User: The target is a Ni,Fe-hydrogenase maturation factor from Archaeoglobaceae, and the binder is a 91-residue minibinder.

Target: MVVVIGVGNLILGDDGFGIHVIEKMKEMDEFRGIKIVDAMTNSAFLLEAMDGEDKAIIVDAMDIGQEGVGVFRFNPNVEDFPSDVMLSMHDLHFKDVIAMARGVYRLPEEIVIVGVRPRRVELSMELSEECERHVDEVIEIVKRELGL

Starting design: MEKRPDETDEEYVVRFVRSAKEGDDPKEKILDEIFGVLGSEENADLIENNEELRKLLVKVVKKIDEKGYNLTKDEMLEFQREFAEALKKEQ

Co-folded model of the target and the binder:
């Protein structure tokens, strides 16, 4: 089975990007029947959502250390995982989340991370203009990853 | 961080947001998971000026005091959504 997981905090501006994306997807008929999970910023919730799935599509706002990149997509099982990629999870890097999973969870064979670079993190329901412009683009990438 | 004897519940939660740091006890950890950035003058000022947010935060803190780590993900998400609704009215 495939799961779409939003990571972030809805009330912290651009840190809520992943949550805004999955909430919009939940209102779209083309995603009816797709498992969509809000993992907040909690690594255990992320791991629980992935446990036993064949594929996970993770949507988040994260600083990949590369200027000029608007929307990015990578598969950590195939590509070298950038050591400085940090999900919106209490100072944990994604590689540390995966290390925590060892022996406890059955991780998907395929993991795809789709994200944007956050510009403004503050107590707000609003996305920055830059992140807002990428919402539909990210949804199309997720749709493609779902085979829709 | 402990409530002072001369603080109201609402005064305490504003001070908590302003001064709290990620710590070892359940209250600090769970509040950080729900709201994210504690220890922020900007967030504390916004909450201090919004009665609905203050009262909701009091409700959340009391629930955490009652349940600690038994607070479920669904309960945390519901609190976050309630906070988001209150915050949306402000904006």
């Amino acid at each position: 089975m495939v799961v779409v997981i939003g990571v972030g905090n809805l009330i912290l501006g651009d840190d809520g990007f992943g949550i805004h994306v999955i909430e919009k997807m939940k209102e779209m008929d083309e995603f009816r029947g797709i498992k969509i999970v809000d993992a907040m910023t909690n690594s255990a919730f992320l791991l629980e959502a992935m446990d036993g799935e064949d594929k996970a599509i993770i949507v988040d706002a994260m600083d990949i250390g590369q200027e000029g990149v608007g929307v990015f997509r990578f598969n950590p099982n195939v590509e070298d995982f950038p050591s400085d990629v940090m999900l919106s999870m209490h100072d944990l890097h994604f590689k540390d989340v995966i290390a925590m999973a060892r022996g406890v969870y059955r991780l998907p064979e395929e993991i795809v991370i789709v994200g944007v670079r956050p510009r403004r993190v503050e107590l707000s329901m609003e996305l920055s203009e830059e992140c807002e412009r990428h919402v539909d683009e990210v949804i199309e990438i997720v749709k493609r990853e779902l085979g829709l | 961080m402990e409530k002072r004897p001369d603080e109201t519940d609402e005064e305490y939660v504003v001070r908590f947001v302003r001064s709290a740091k990620e710590g070892d006890d359940p209250k600090e950890k769970i509040l950080d998971e729900i709201f994210g950035v504690l220890g922020s003058e900007e967030n504390a000022d916004l909450i201090e000026n919004n009665e609905e947010l203050r009262k909701l935060l009091v409700k959340v803190v009391k629930k955490i005091d009652e349940k600690g780590y038994n607070l479920t993900k669904d309960e945390m998400l519901e609190f976050q959504r309630e906070f988001a609704e209150a915050l949306k009215k402000e904006q």

How does this design sit?

Advisor: Every structure and binding outcome here is computed, not measured. The binder lies mostly against target loops. Its fifth helix runs from the target's Phe45, Asp38 and Met40 to Leu123, Ser124 and Met125. Its second helix meets target Asn9, Ile11, Asn42 and His90, and its third rests on Leu123.

User: Say whether V37I, K73H and M76K in the binder raise binding.

Advisor: They are predicted to. Ile37 reaches target Leu123, where valine has no steady contact. His73 keeps lysine's hydrogen bond to the target's Asp38 backbone and its contact with Phe45, adding Ala39 and Met40. Lys76 stays on Met40 but gives up Phe45. Broader nonpolar contact may explain the gain, though no replacement is isolated. This variant becomes the template, the design that further replacements build on.

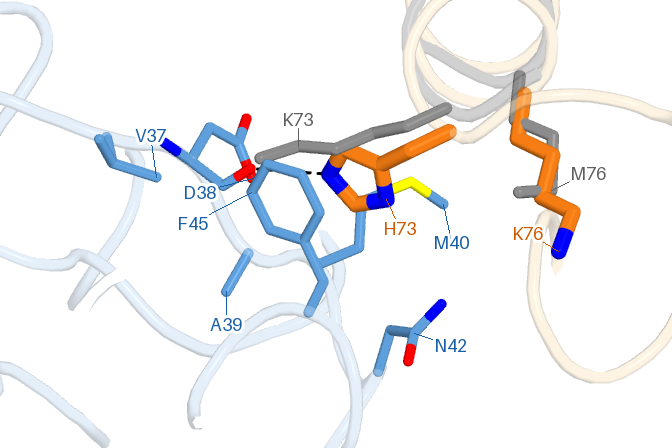
K73H and M76K near target Asp38, Met40 and Phe45, with old side chains gray, new ones orange and target residues blue. Throughout, dashed lines are the polar contacts of just the one model drawn; the text goes by what most predictions agree on, which may be fewer bonds.

User: Are D32S, I34T and F35L something I'd regret ordering?

Advisor: Probably; predicted binding gets much worse. Ser32 only grazes target His90, while Thr34 and Leu35 keep the old contacts with Met40, Asn9 and Ile11. Binder Glu33 loses its hydrogen bond to target Asn42, but the contacts hardly explain so large a drop.

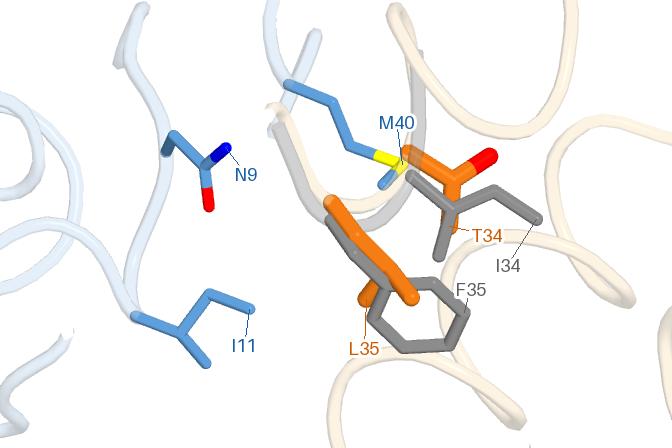
F35L and I34T beside target Asn9, Ile11 and Met40.

User: What consequence do K76Q, A84E and L87I have for binding?

Advisor: It is expected to become far weaker, with no reliable placement of the binder. In the template, Lys76 touches target Met40, Ala84 touches Met125, and Leu87 spans Leu123 to Met125. A charged glutamate may fit poorly in alanine's small space.

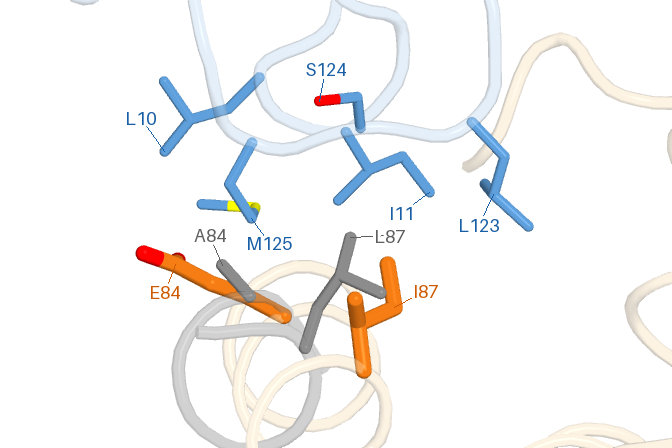
L87I and A84E near target Leu123, Ser124 and Met125.

User: Say whether F35N, L77A and K88R raise binding.

Advisor: They don't; they lower it sharply in the prediction, and the docking becomes uncertain. Phe35 normally covers target Ile11, Leu77 lies against Asp38 and Met40, and Lys88 against Met125. Asparagine and alanine remove nonpolar bulk, a plausible cause.

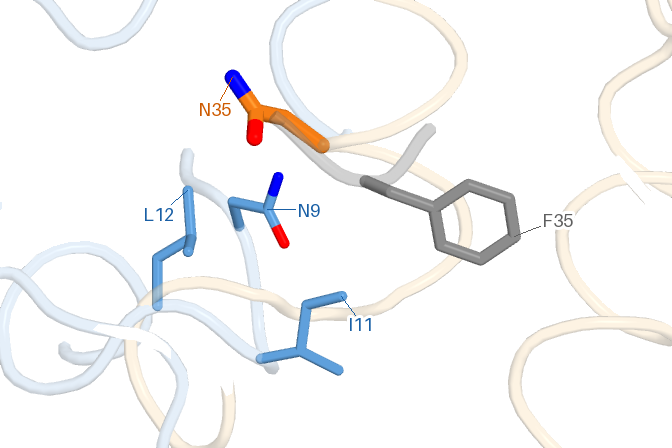
F35N near target Asn9, Ile11 and Leu12, with the variant laid onto the template's pose.

User: Would I regret ordering D32E with Q91E?

Advisor: No, the pair improves predicted binding. Position 32 has no steady contact either way. At the binder's end, Glu91 keeps glutamine's hydrogen bonds to target Ser124 and the Met125 backbone, and now nestles against both. That closer fit may outweigh the like charge of nearby target Glu126, though D32E could also contribute. This variant is the new template.

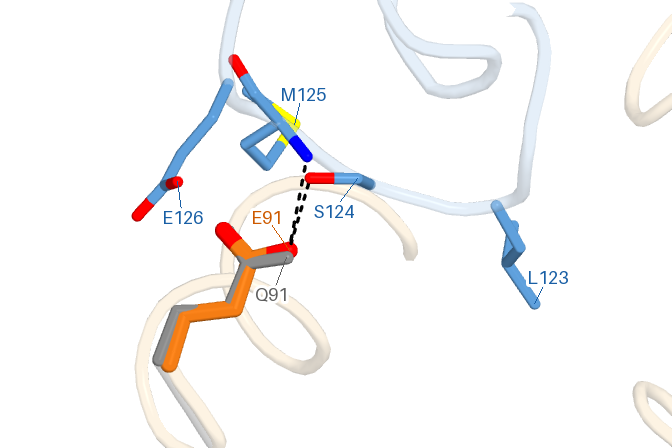
Q91E beside target Ser124, Met125 and Glu126.

User: What do H73Q, K76M and E91Q do to binding?

Advisor: Computed binding becomes much weaker. Gln73 keeps target Asp38 and Phe45 but loses Ala39 and Met40, while Met76 regains Phe45. Gln91 retains only the Ser124 hydrogen bond, and binder Leu87 slips off Ser124 and Met125. Both ends of the helix seem to loosen, so the template stays.

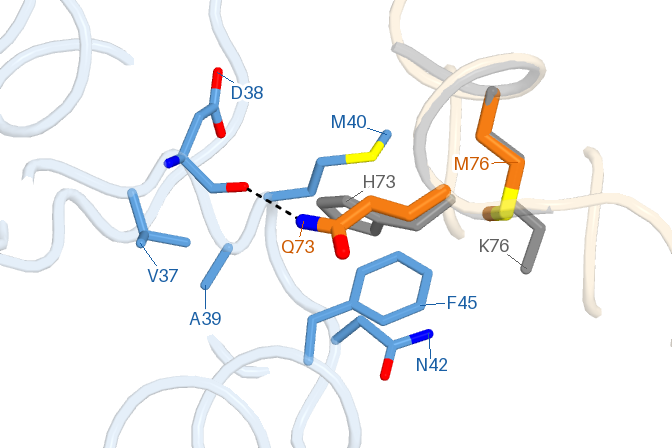
H73Q and K76M near target Ala39, Met40 and Phe45.

User: Say whether D24N, K63F and L87I raise binding.

Advisor: They don't; predicted binding is about flat. Positions 24 and 63 lie off the interface. Ile87 keeps leucine's contacts and adds target Ile11, while binder Ile34 and Ile37 lose Met40 and Leu123. The template stays, and the earlier collapse involving L87I now points more toward K76Q or A84E.

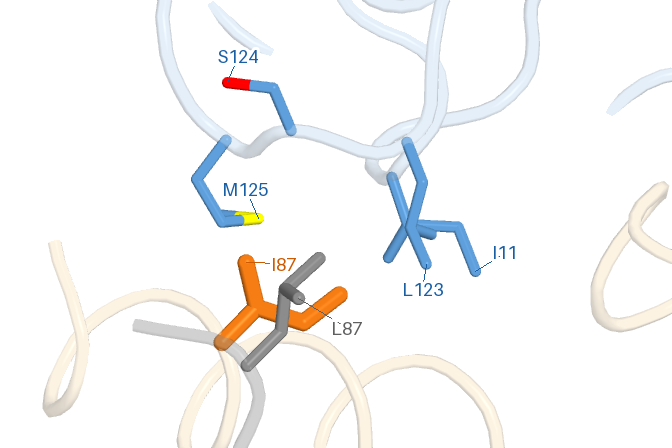
L87I among target Ile11, Leu123, Ser124 and Met125.

User: Would I regret ordering F35L, L46I and R81M?

Advisor: Probably; modelled binding gets worse. Leu35 only brushes target Asn9, Ile11 and Leu12, losing the backbone hydrogen bond to Asn9. Ile46 stays on Leu123. The template's Arg81 forms salt bridges with target Glu23 and Asp38, which neutral methionine trades for contact with Leu10. Either loss could matter.

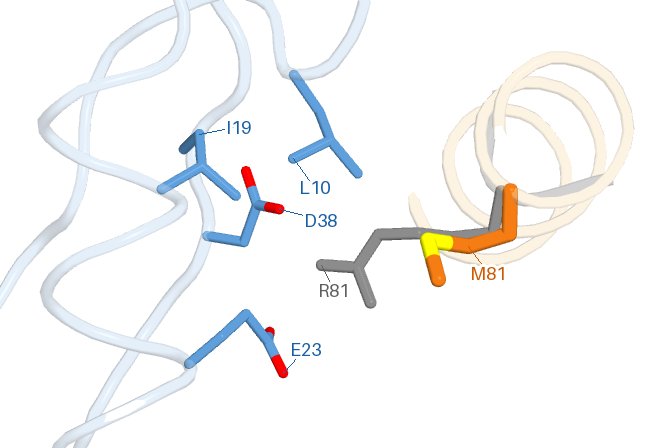
R81M near target Leu10, Glu23 and Asp38.

User: What consequence do E33R and I34L have?

Advisor: Binding is predicted to weaken greatly. Arg33 swaps the hydrogen bond to target Asn42 for a salt bridge with target Asp91. Leu34 leaves Met40, and its backbone bonds to Asn9. Farther away, binder Glu91 fits less closely against Ser124 and Met125, suggesting a shift that the new bonds don't repay.

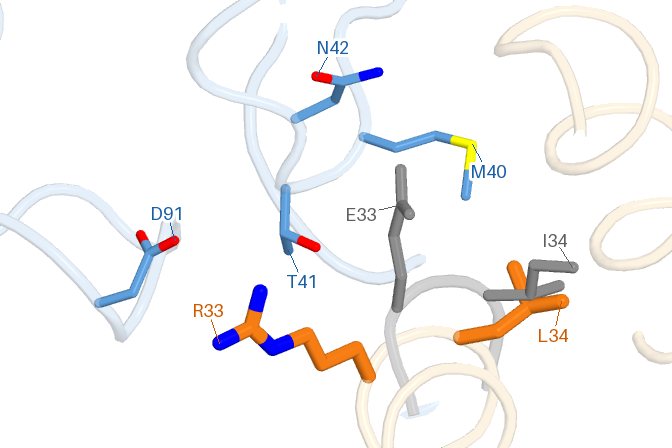
E33R and I34L near target Met40, Asn42 and Asp91.

User: Say whether R81Y and L87E raise binding.

Advisor: They don't; predicted binding falls steeply. Tyr81 touches target Leu10 and hydrogen-bonds to Glu23, but cannot make arginine's salt bridges. Glu87 loses leucine's hold on Leu123 to Met125, and binder Glu91 loses its hydrogen bonds. A carboxylate probably suits that largely nonpolar patch poorly.

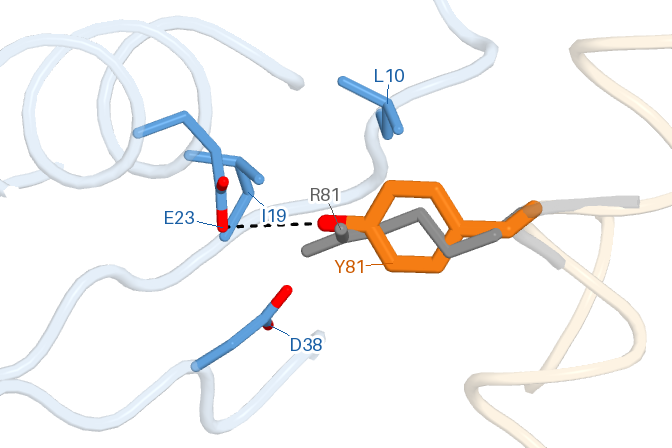
R81Y near target Leu10, Glu23 and Asp38.

User: Are F83M and L87I something I'd regret ordering?

Advisor: Not really; expected binding is essentially unchanged. Met83 covers target Ile11 as phenylalanine does, and Ile87 again adds Ile11, while binder Ile37 leaves Leu123. Both replacements preserve nonpolar character, which may be what counts here. The template stays.

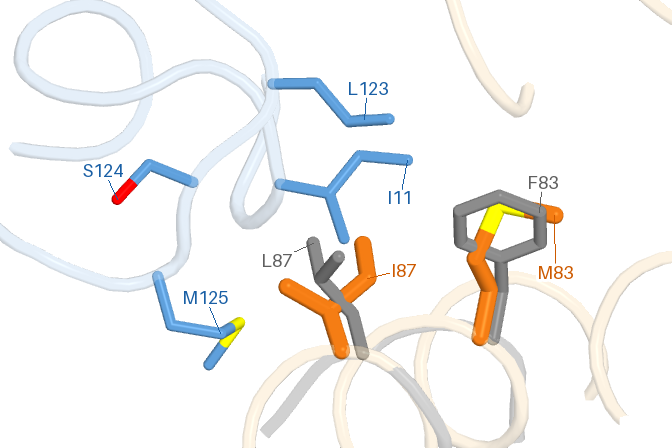
L87I and F83M near target Ile11, Leu123 and Met125.

User: How do G36Y, N43Q and E91S affect binding?

Advisor: It becomes far weaker in the prediction. Tyr36 leans on target Leu12, which glycine only skims, and Gln43 stays on Leu123. Ser91, perhaps too short, loses the hydrogen bonds to Ser124 and Met125. Binder Leu87 also leaves that loop for target Ile11.

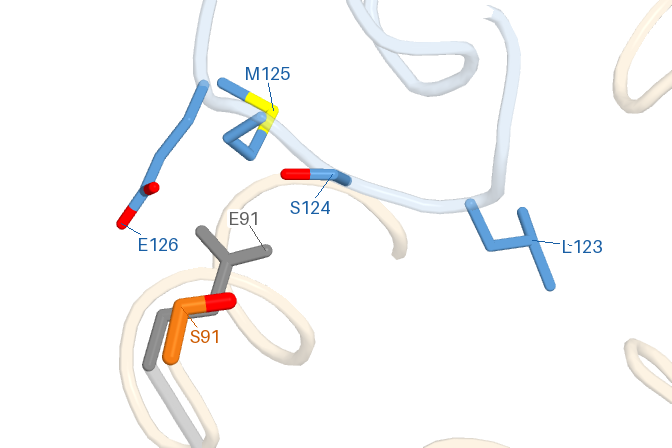
E91S near target Ser124, Met125 and Glu126.

User: Say whether F35V, H73W and Q80L raise binding.

Advisor: They don't; computed binding drops heavily, and no trustworthy complex emerges. Valine offers target Ile11 less surface than Phe35 does. Tryptophan may crowd His73's site by Met40 and Phe45, and leucine cannot make Gln80's hydrogen bond to Asn9. Any of these could be responsible.

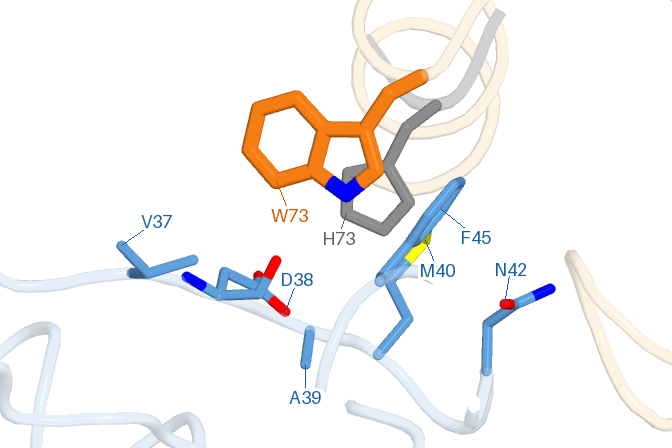
H73W near target Asp38, Met40 and Phe45.

User: Would I regret ordering L87E with E91W?

Advisor: Probably; predicted binding gets much worse. Glu87 makes only glancing contact with target Leu123 to Met125, and Trp91 finds no steady partner in place of glutamate's hydrogen bonds. The binder appears to lose its grip on this loop.

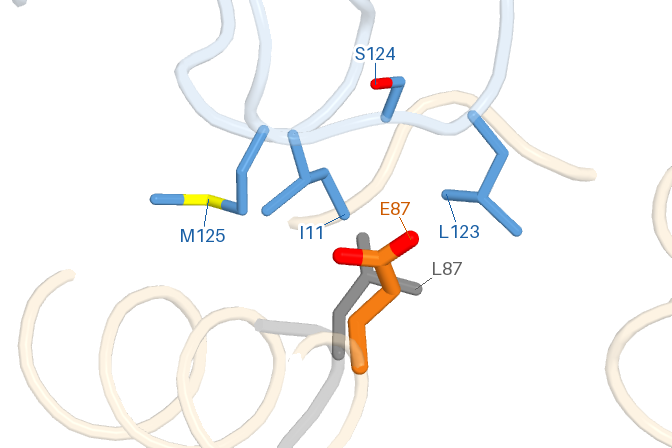
L87E near target Leu123, Ser124 and Met125.

User: What consequence do F35Q, R81K and L87S have?

Advisor: Modelled binding becomes far weaker, with the binder's position unresolved. Polar side chains replace the nonpolar ones covering target Ile11 and Leu123 to Met125. Lys81 keeps the charge facing target Glu23 and Asp38, but whether it can stand in for arginine can't be judged in this company.

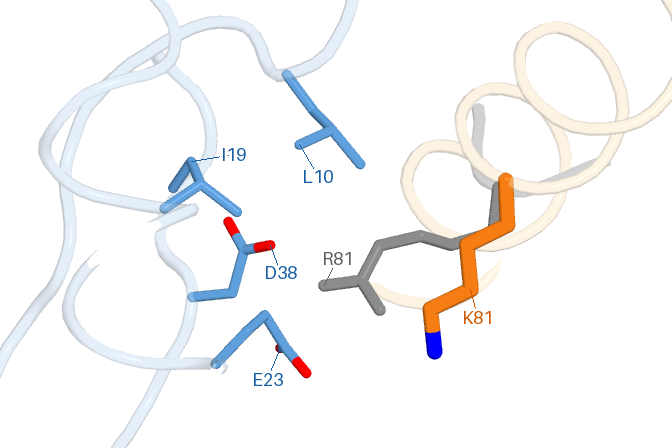
R81K near target Glu23 and Asp38, with the variant laid onto the template's pose.

User: Say whether A84N and E91F raise binding.

Advisor: They don't; they are predicted to lower it greatly, leaving no dependable docking. Asparagine puts a larger, polar group where Ala84 meets target Met125, and phenylalanine's side chain cannot hydrogen-bond to Ser124 or Met125 as Glu91 does. Either might dislodge the helix end.

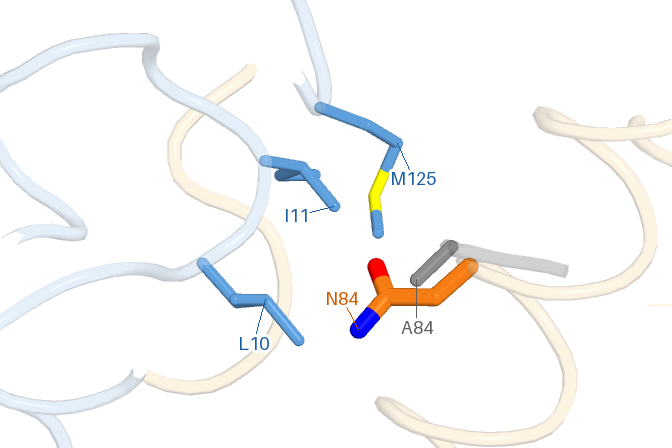
A84N near target Leu10, Ile11 and Met125.

User: Would I regret ordering L46K, N50S and L87I?

Advisor: Not really; predicted binding is about the same. Lys46 still lies against target Leu123 and adds a hydrogen bond to its backbone, while position 50 stays off the interface. Ile87 again gains target Ile11 as binder Ile37 loses Leu123, possibly an even trade. The template stays.

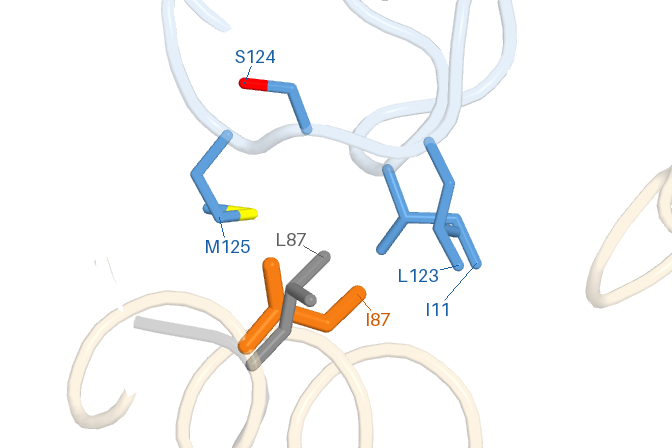
L87I beside target Ile11, Leu123, Ser124 and Met125.

User: Which design is best overall?

Advisor: The template carrying D32E, V37I, K73H, M76K and Q91E. It has a confidently modelled interface and is predicted to bind far better than the start.

Final design: MEKRPDETDEEYVVRFVRSAKEGDDPKEKILEEIFGILGSEENADLIENNEELRKLLVKVVKKIDEKGYNLTHDEKLEFQREFAEALKKEE

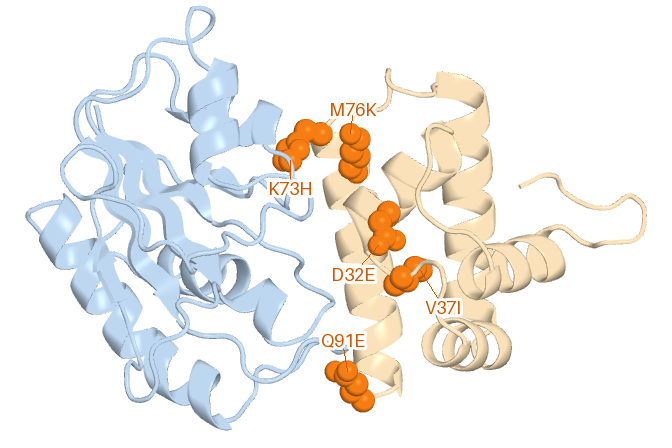
The whole final complex, with the target pale blue, the binder pale orange and side chains that differ from the start as orange spheres.

User: What does this target want from a binder?

Advisor: Replacements come in groups, so single-position preferences are inferences. The predictions favor nonpolar cover for target Ile11, Met40, Leu123 and Met125. That means phenylalanine at binder position 35, phenylalanine or methionine at 83, leucine or isoleucine at 87, leucine at 77 and a small alanine at 84. Ile34 and Ile37 add contacts that seem dispensable, and position 46 accepts leucine or lysine.

They also favor well-placed polar groups: His73 on the target's Asp38 backbone, with Lys76 alongside on Met40; Gln80 on Asn9; Arg81 between Glu23 and Asp38; Glu33 on Asn42; and Glu91 on Ser124 and the Met125 backbone.

Avoid the changes that accompany weaker predicted binding: smaller or polar residues at 35, larger polar ones at 84, glutamate or serine at 87, loss of the positive charge at 81, arginine at 33, and short or aromatic side chains at 91.